# Fitting a nanobody to a poppy phosphotransfer protein

How can a binder cover exposed hydrophobic side chains while accommodating the charges beside them? That is the problem posed by this largely helical site on a histidine-containing phosphotransfer protein from Papaver. All structures and binding effects here are computed, not measured.

Target: MQGTLIRQQYDELVRMRGVVGLDFIVNVLTTFCNDMDDIISKLETQHMMRHPYIRPKWIEKIKESSHYVGSDKVTEACNEYQKAKKQRKAAKCERALLQLRREFNHVKSEFLEIIELERKIIRIQLQGPDTPAESTGSSSPRQP

Starting nanobody: EVQLVESGGGLVQAGGSLRLSCVASGITDPLYMQAWYRQPPGNERDWVATIVAGLEYYADSVKGRFTVSRDNAKNTLYLQMNSLEPEDTATYYCWDFSNKIWGQGTLVTVSS

Computed backbone of the complex, before any changes:
């Protein structure tokens, strides 16, 4: 049974929700999923177009993000892709990208479950008395 | 084991700027959830800013003046402090949520 580091450290995320605001966990997990989807889609498109060049910063970002959530299988897929690309073995590159997408989709599915739970918690708390720390929406992340 | 070392504190005039650094050594947390807190003289530690997943969160008292950032390659957390006010005088600490450790702190003194 494999879980992400996010499930193992959920108590810390809950503590920060109390400091930053009710939508903290939803915002973090949603941003992660969107950013990873974007980068993986770019890799898939580049591979489909048979581009000979990998952008190292894309793979680096995926590895950093997978360490961020503790997904060893996403990191393993990245490593296999880089190895296959260096060896110029197109079939192995394709298999590694399919594996990368599958492992990320598993992480994303887990995060979507957590997001749904968090939204139920937010609804329950909004039915109760007002709290002094409820203004989480005004603490918007700095950019992308 | 992980250690956090803050630096960059000092004496600065009101309206000035400082940049604090927090260098982590040892095995780092894959989550990269870290924060800045500050402890004014004779008071408890107050939350200042948090960075996680590329998202930045700030206490209302520093919003628009302070910027938290992280260089993952150098394993370093930064706090850029602009438009400093005397009430920003405090010992500043970095905090790593996963390892539950504090740095030793760096003193910032803002004079009128």

Numbering is sequential along each chain and follows no antibody scheme. Every edit is on the binder, and each mutant is built from and compared with the baseline, the best design so far.

## Mutant 1

Which bin fits Thr50→Ile + Leu55→Asp: stronger binder, weaker binder or no change?

Prediction: Weaker binder. In baseline CDR2, Thr50 touches target Met16, and Leu55 rests on target Val28 and Thr31. The mutant yields no reliable pose. A carboxylate may suit that surface poorly, but either edit could be responsible. Neither is kept.

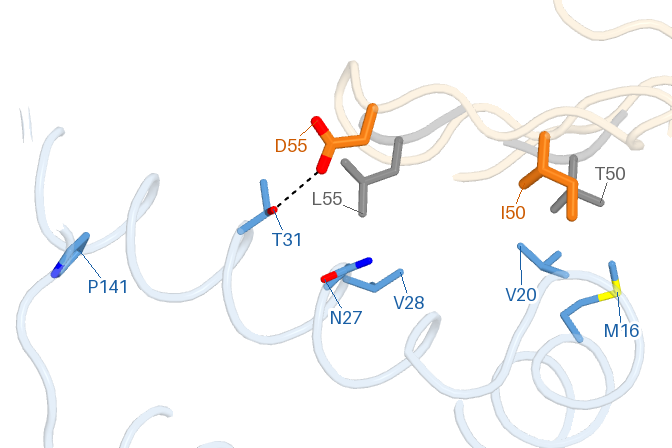
Thr50→Ile + Leu55→Asp near target Met16, Val28 and Thr31, with old side chains gray, new ones orange and target residues blue. Here and below, any dashes link polar atoms that lie close in one sampled model; some don't hold up in repeat predictions, and the text doesn't count them.

## Mutant 2

What happens to binding with Tyr32→Leu + Ala53→Val + Tyr57→Phe + Lys100→Arg?

Prediction: It likely goes up sharply. The binder shifts, and CDR1 position 32 trades its packing on target Tyr68 for Leu5, Ile6 and Gln9. In CDR2, Val53 nestles against target Val28, Phe32, Tyr68 and Val69, where alanine made only glancing contact. Phe57 adds target Val28 to Val20 and Phe24. In CDR3, Arg100 preserves the salt bridge to target Glu12.

Fuller hydrophobic packing plausibly explains the gain, though no edit is isolated. All four enter the baseline.

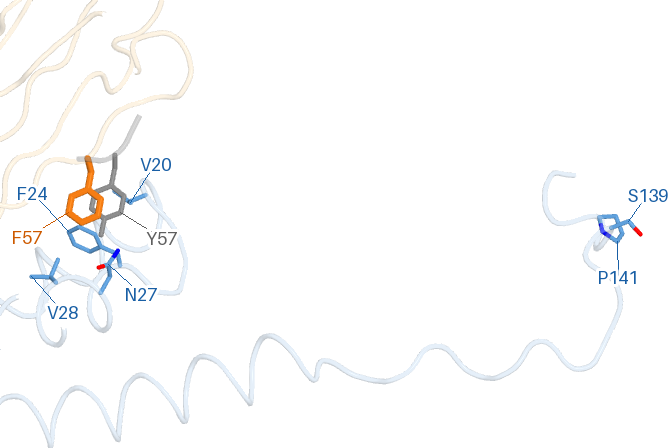
Tyr57→Phe beside target Val20, Phe24 and Val28.

## Mutant 3

Will Leu32→Tyr + Val52→Tyr + Val53→Leu + Phe57→Val let the binder engage the target more strongly?

Prediction: No, far less strongly. Tyr32 loses target Leu5 and Ile6, Leu53 loses target Val28, and the small Val57 hardly reaches the patch that phenylalanine covered. Tyr52 gains a hydrogen bond to target Gln9 but leaves Phe24. One polar bond apparently cannot repay so much lost packing. The baseline stands.

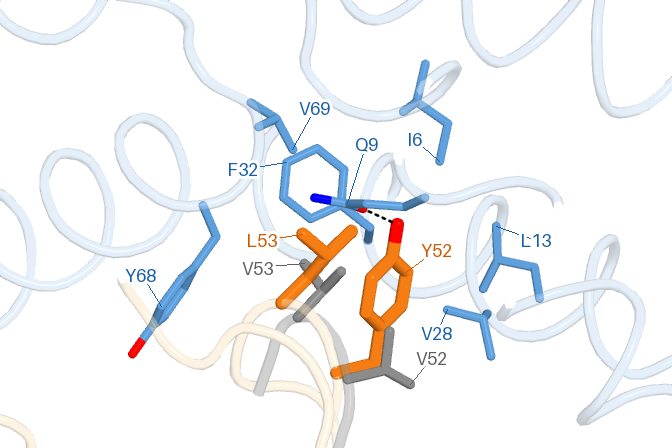
Val52→Tyr + Val53→Leu among target Gln9, Val28, Phe32 and Tyr68.

## Mutant 4

Is Met33→Leu + Arg100→Lys a stronger binder, a weaker binder or no change?

Prediction: Weaker binder. Met33 in CDR1 spans target Glu12, Leu13, Met16 and Phe24, whereas the shorter, branched leucine touches only Met16. Binder Val53 also loses contacts. Lys100 still pairs with target Glu12, so lost packing is the likelier cause. Both edits are dropped.

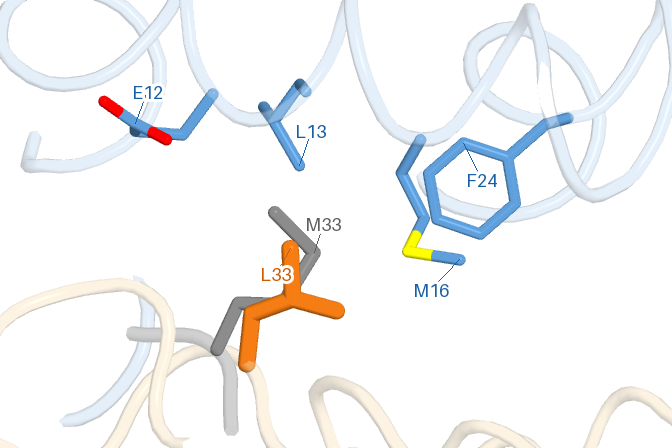
Met33→Leu facing target Glu12, Leu13, Met16 and Phe24.

## Mutant 5

How does binding respond to Met33→Lys + Arg100→Glu?

Prediction: It likely falls steeply. No dependable pose emerges. On the baseline geometry, Lys33 would bring a charge into mostly hydrophobic surroundings, and Glu100 would face target Glu12 with a like charge. Either could be costly, and the baseline stays.

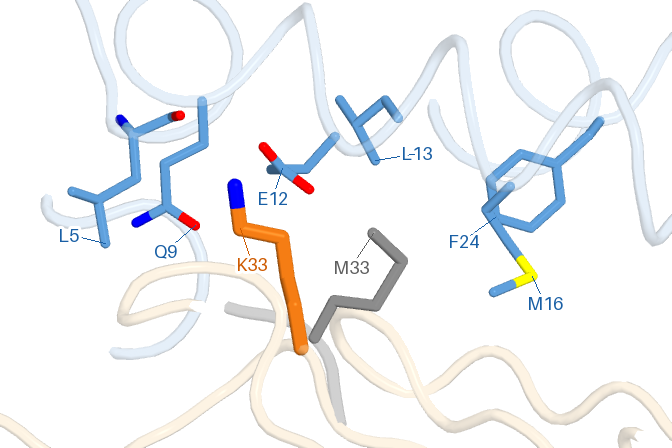
Met33→Lys laid onto the baseline pose, near target Leu13, Met16 and Phe24.

## Mutant 6

Will Pro30→Thr + Val52→Trp + Val53→Leu + Ser98→Tyr strengthen engagement?

Prediction: No, it weakens greatly. The binder's placement is too uncertain to assign contacts. In the baseline, Pro30 touches target Leu5 and His67, Ser98 hydrogen-bonds to target Gln9, and both valines meet hydrophobic side chains. Crowding is one possibility, especially from tryptophan against target Phe24 and Val28. Nothing carries forward.

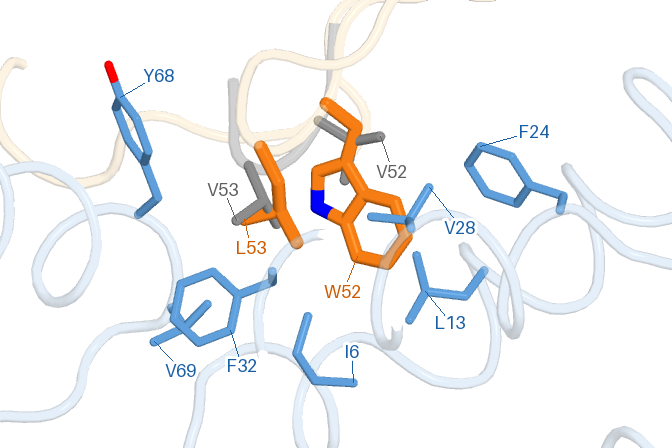
Val52→Trp + Val53→Leu with target Phe24, Val28, Phe32 and Tyr68.

## Mutant 7

Where does Leu31→Arg + Phe97→Ser belong: stronger binder, weaker binder or no change?

Prediction: Stronger binder. Leu31 only brushes target Tyr68, but Arg31 lies along target Leu5 and His67 and forms a salt bridge with Asp72. In CDR3, Ser97 gives up target Met16 while keeping Glu12, and neighboring Arg100 gains a salt bridge to target Asp11. Better charge pairing may contribute, as may reduced bulk at 97. Both edits join the baseline.

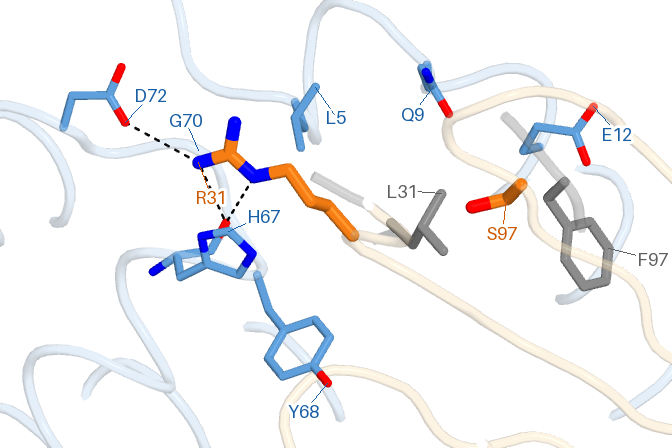
Leu31→Arg + Phe97→Ser with target Leu5, Glu12, His67 and Asp72.

## Mutant 8

What happens to binding in the Leu32→Glu + Arg100→Asn mutant?

Prediction: It likely goes down a long way. The pose shifts, with Glu32 abandoning target Leu5, Ile6 and Gln9 and sitting near the like-charged Glu12. Asn100 makes no lasting contact, forfeiting the salt bridges to target Asp11 and Glu12. Both edits seem ill suited to this acidic stretch, and neither is kept.

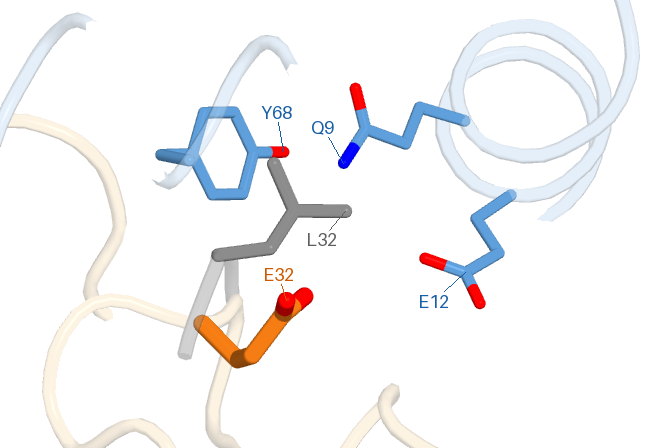
Leu32→Glu near target Gln9, Glu12 and Tyr68, with the old binder laid onto the new pose.

## Mutant 9

Will Leu55→Ala + Ser98→Gly make the binder engage more strongly?

Prediction: No, about as strongly. Ala55 loses target Thr31 and just grazes Val28, suggesting that leucine's packing contributes little. Gly98 retains the hydrogen bond to target Gln9, which uses the binder's backbone and needs no side chain. The baseline is unchanged.

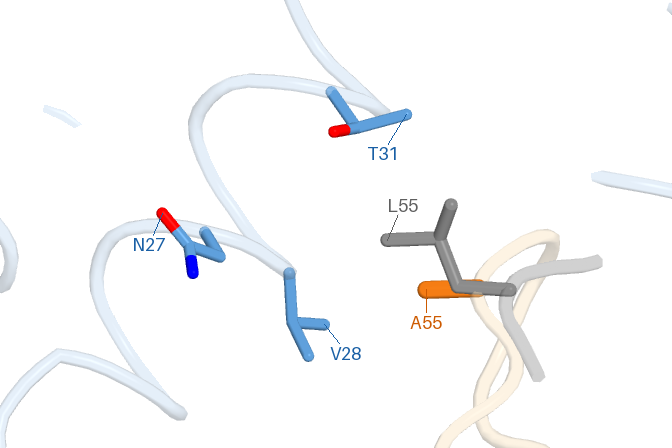
Leu55→Ala beside target Val28 and Thr31.

## Mutant 10

Which bin fits Arg31→Ile + Ser97→His: stronger binder, weaker binder or no change?

Prediction: Much weaker binder. Ile31 makes little contact and cannot pair with target Asp72. His97 hydrogen-bonds to target Glu12 and reaches Met16, but binder Arg100 loses its bridge to target Asp11. The lost bridges or renewed bulk at 97 may outweigh those gains. Both edits are dropped.

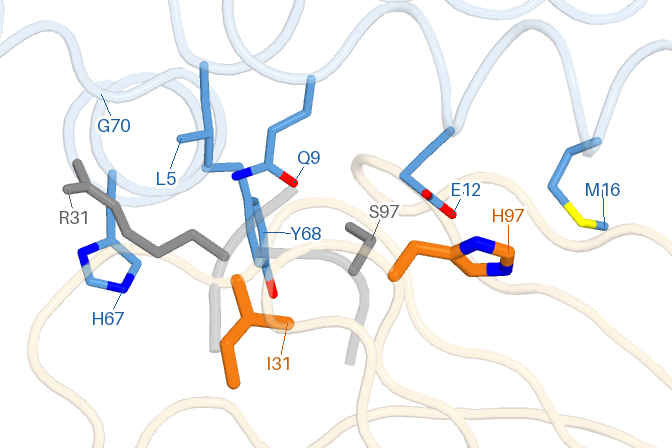
Arg31→Ile + Ser97→His near target Leu5, Glu12, Met16 and Tyr68.

## Mutant 11

What does Pro30→Ser + Arg31→Met do to binding?

Prediction: It likely stays put. Position 30 scarcely meets the target with either side chain. Met31 loses the packing on target Leu5 and His67 and the bridge to Asp72, with no clear penalty. That bridge therefore looks dispensable, which points tentatively to His97 as the problem in mutant 10. The baseline stays.

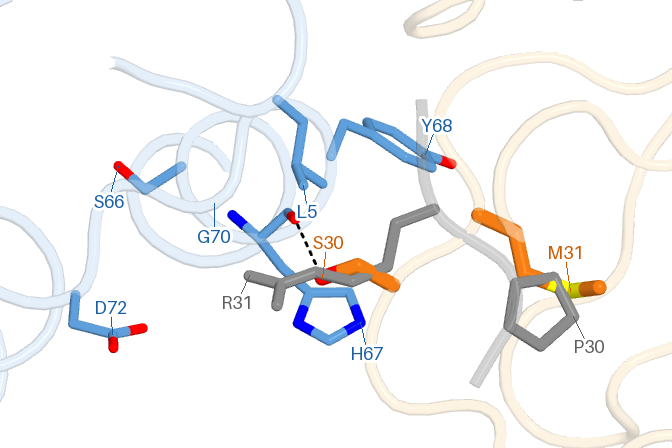
Pro30→Ser + Arg31→Met near target Leu5, His67, Tyr68 and Asp72.

## Mutant 12

Will Pro30→Leu + Leu55→Tyr let the binder engage more strongly?

Prediction: Yes, more strongly. Position 55 leaves target Val28, and its new ring lies against Thr31 and Phe32. Tyr55 also hydrogen-bonds to target Asp35 and the Phe32 backbone, suiting a spot that mixes nonpolar and polar groups. Leu30 remains peripheral, although binder Asp29 now touches target His67. Tyrosine is the likelier contributor, and both edits enter the baseline.

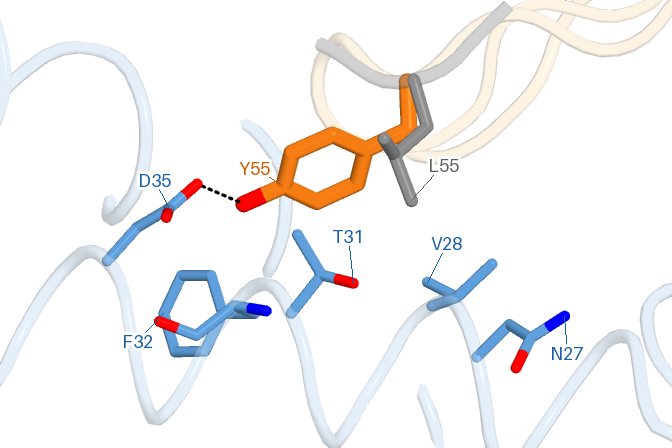
Leu55→Tyr beside target Thr31, Phe32 and Asp35.

## Mutant 13

Is Leu30→Phe + Tyr55→Arg a stronger binder, a weaker binder or no change?

Prediction: No appreciable change. Arg55 gives up target Phe32 and Asp35, instead lying along Val28 and Thr31 and hydrogen-bonding to Asn27. Phe30 gains a backbone hydrogen bond to target His67. The new contacts may offset those lost, and the baseline is retained.

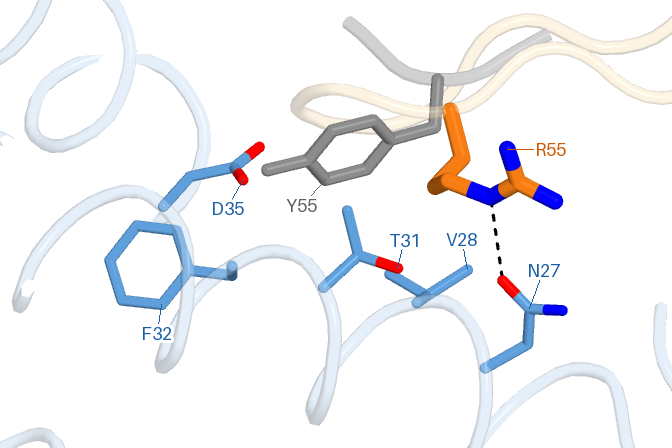
Tyr55→Arg among target Asn27, Val28, Thr31 and Asp35.

## Mutant 14

What happens to binding with Leu32→Tyr + Val52→Leu + Tyr55→Leu + Ser98→Asn?

Prediction: It likely drops sharply. Tyr32 loses target Ile6 and the backbone hydrogen bond to Tyr68. Leu55 gives up tyrosine's hydrogen bonds, and Asn98 lets go of target Gln9. Leu52 keeps valine's partners, but binder Met33 loses target Phe24. The losses may be cumulative, and no edit is kept.

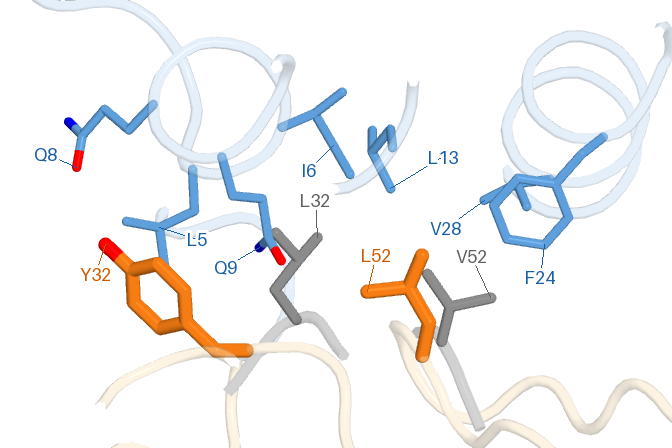
Leu32→Tyr + Val52→Leu near target Leu5, Gln9, Phe24 and Val28.

## Mutant 15

Will Leu30→Ile + Leu32→Tyr strengthen engagement?

Prediction: No, it weakens. Ile30 is as peripheral as leucine. Tyr32 keeps leucine's contacts, adding target Leu13 and a hydrogen bond to the Gln9 backbone. Binder Arg31 loses its bridge to target Asp72, but mutant 11 tolerates that loss, so the contacts do not readily explain this result. The baseline stands.

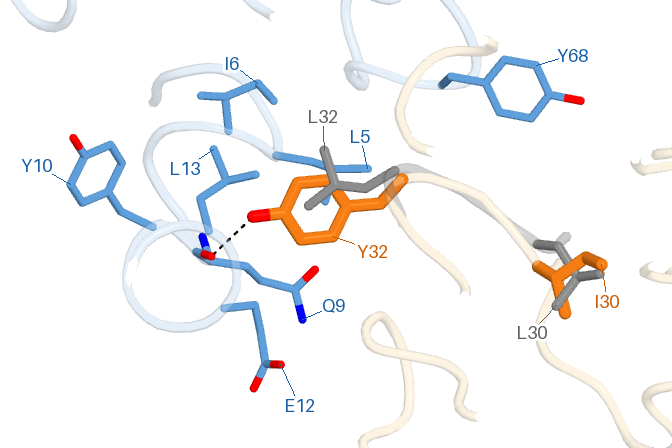
Leu30→Ile + Leu32→Tyr near target Leu5, Gln9, Leu13 and Tyr68.

## What the predictions favor

The best design overall is mutant 12, which carries the edits from mutants 2 and 7. It has a confidently modelled interface and is predicted to bind far more strongly than the starting nanobody.

Final nanobody: EVQLVESGGGLVQAGGSLRLSCVASGITDLRLMQAWYRQPPGNERDWVATIVVGYEFYADSVKGRFTVSRDNAKNTLYLQMNSLEPEDTATYYCWDSSNRIWGQGTLVTVSS

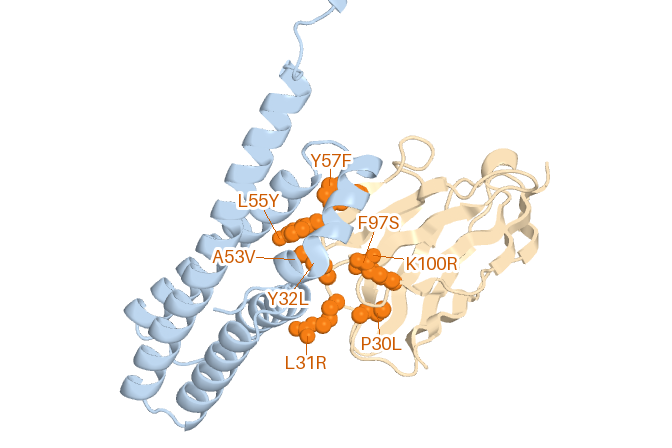
The final complex, with the target pale blue, the binder pale orange and side chains that differ from the start as orange spheres.

The predictions favor a closely fitted hydrophobic center, although grouped edits leave individual contributions uncertain. Binder Leu32 covers target Leu5 and Ile6, and the long, flexible Met33 reaches target Leu13, Met16 and Phe24. Compact Val52 and Val53, with aromatic Phe57, cover the target surface from Val20 to Phe32 and across to Val69. Framework Trp47, never varied, adds packing on target Met16, Val19 and Val20.

Around that center, the predictions favor a positive side chain at binder position 100 for target Asp11 and Glu12, and small residues at 97 and 98. Position 55 does well with a long side chain that both packs and hydrogen-bonds, such as tyrosine. Position 30 accepts several residues, and methionine can stand in for Arg31 alongside Ser30.

The choices to avoid, each seen only in combination, are tyrosine or glutamate at binder position 32, leucine or lysine at 33, larger residues at 52 or 53, aspartate at 55, valine at 57 and loss of the positive charge at 100.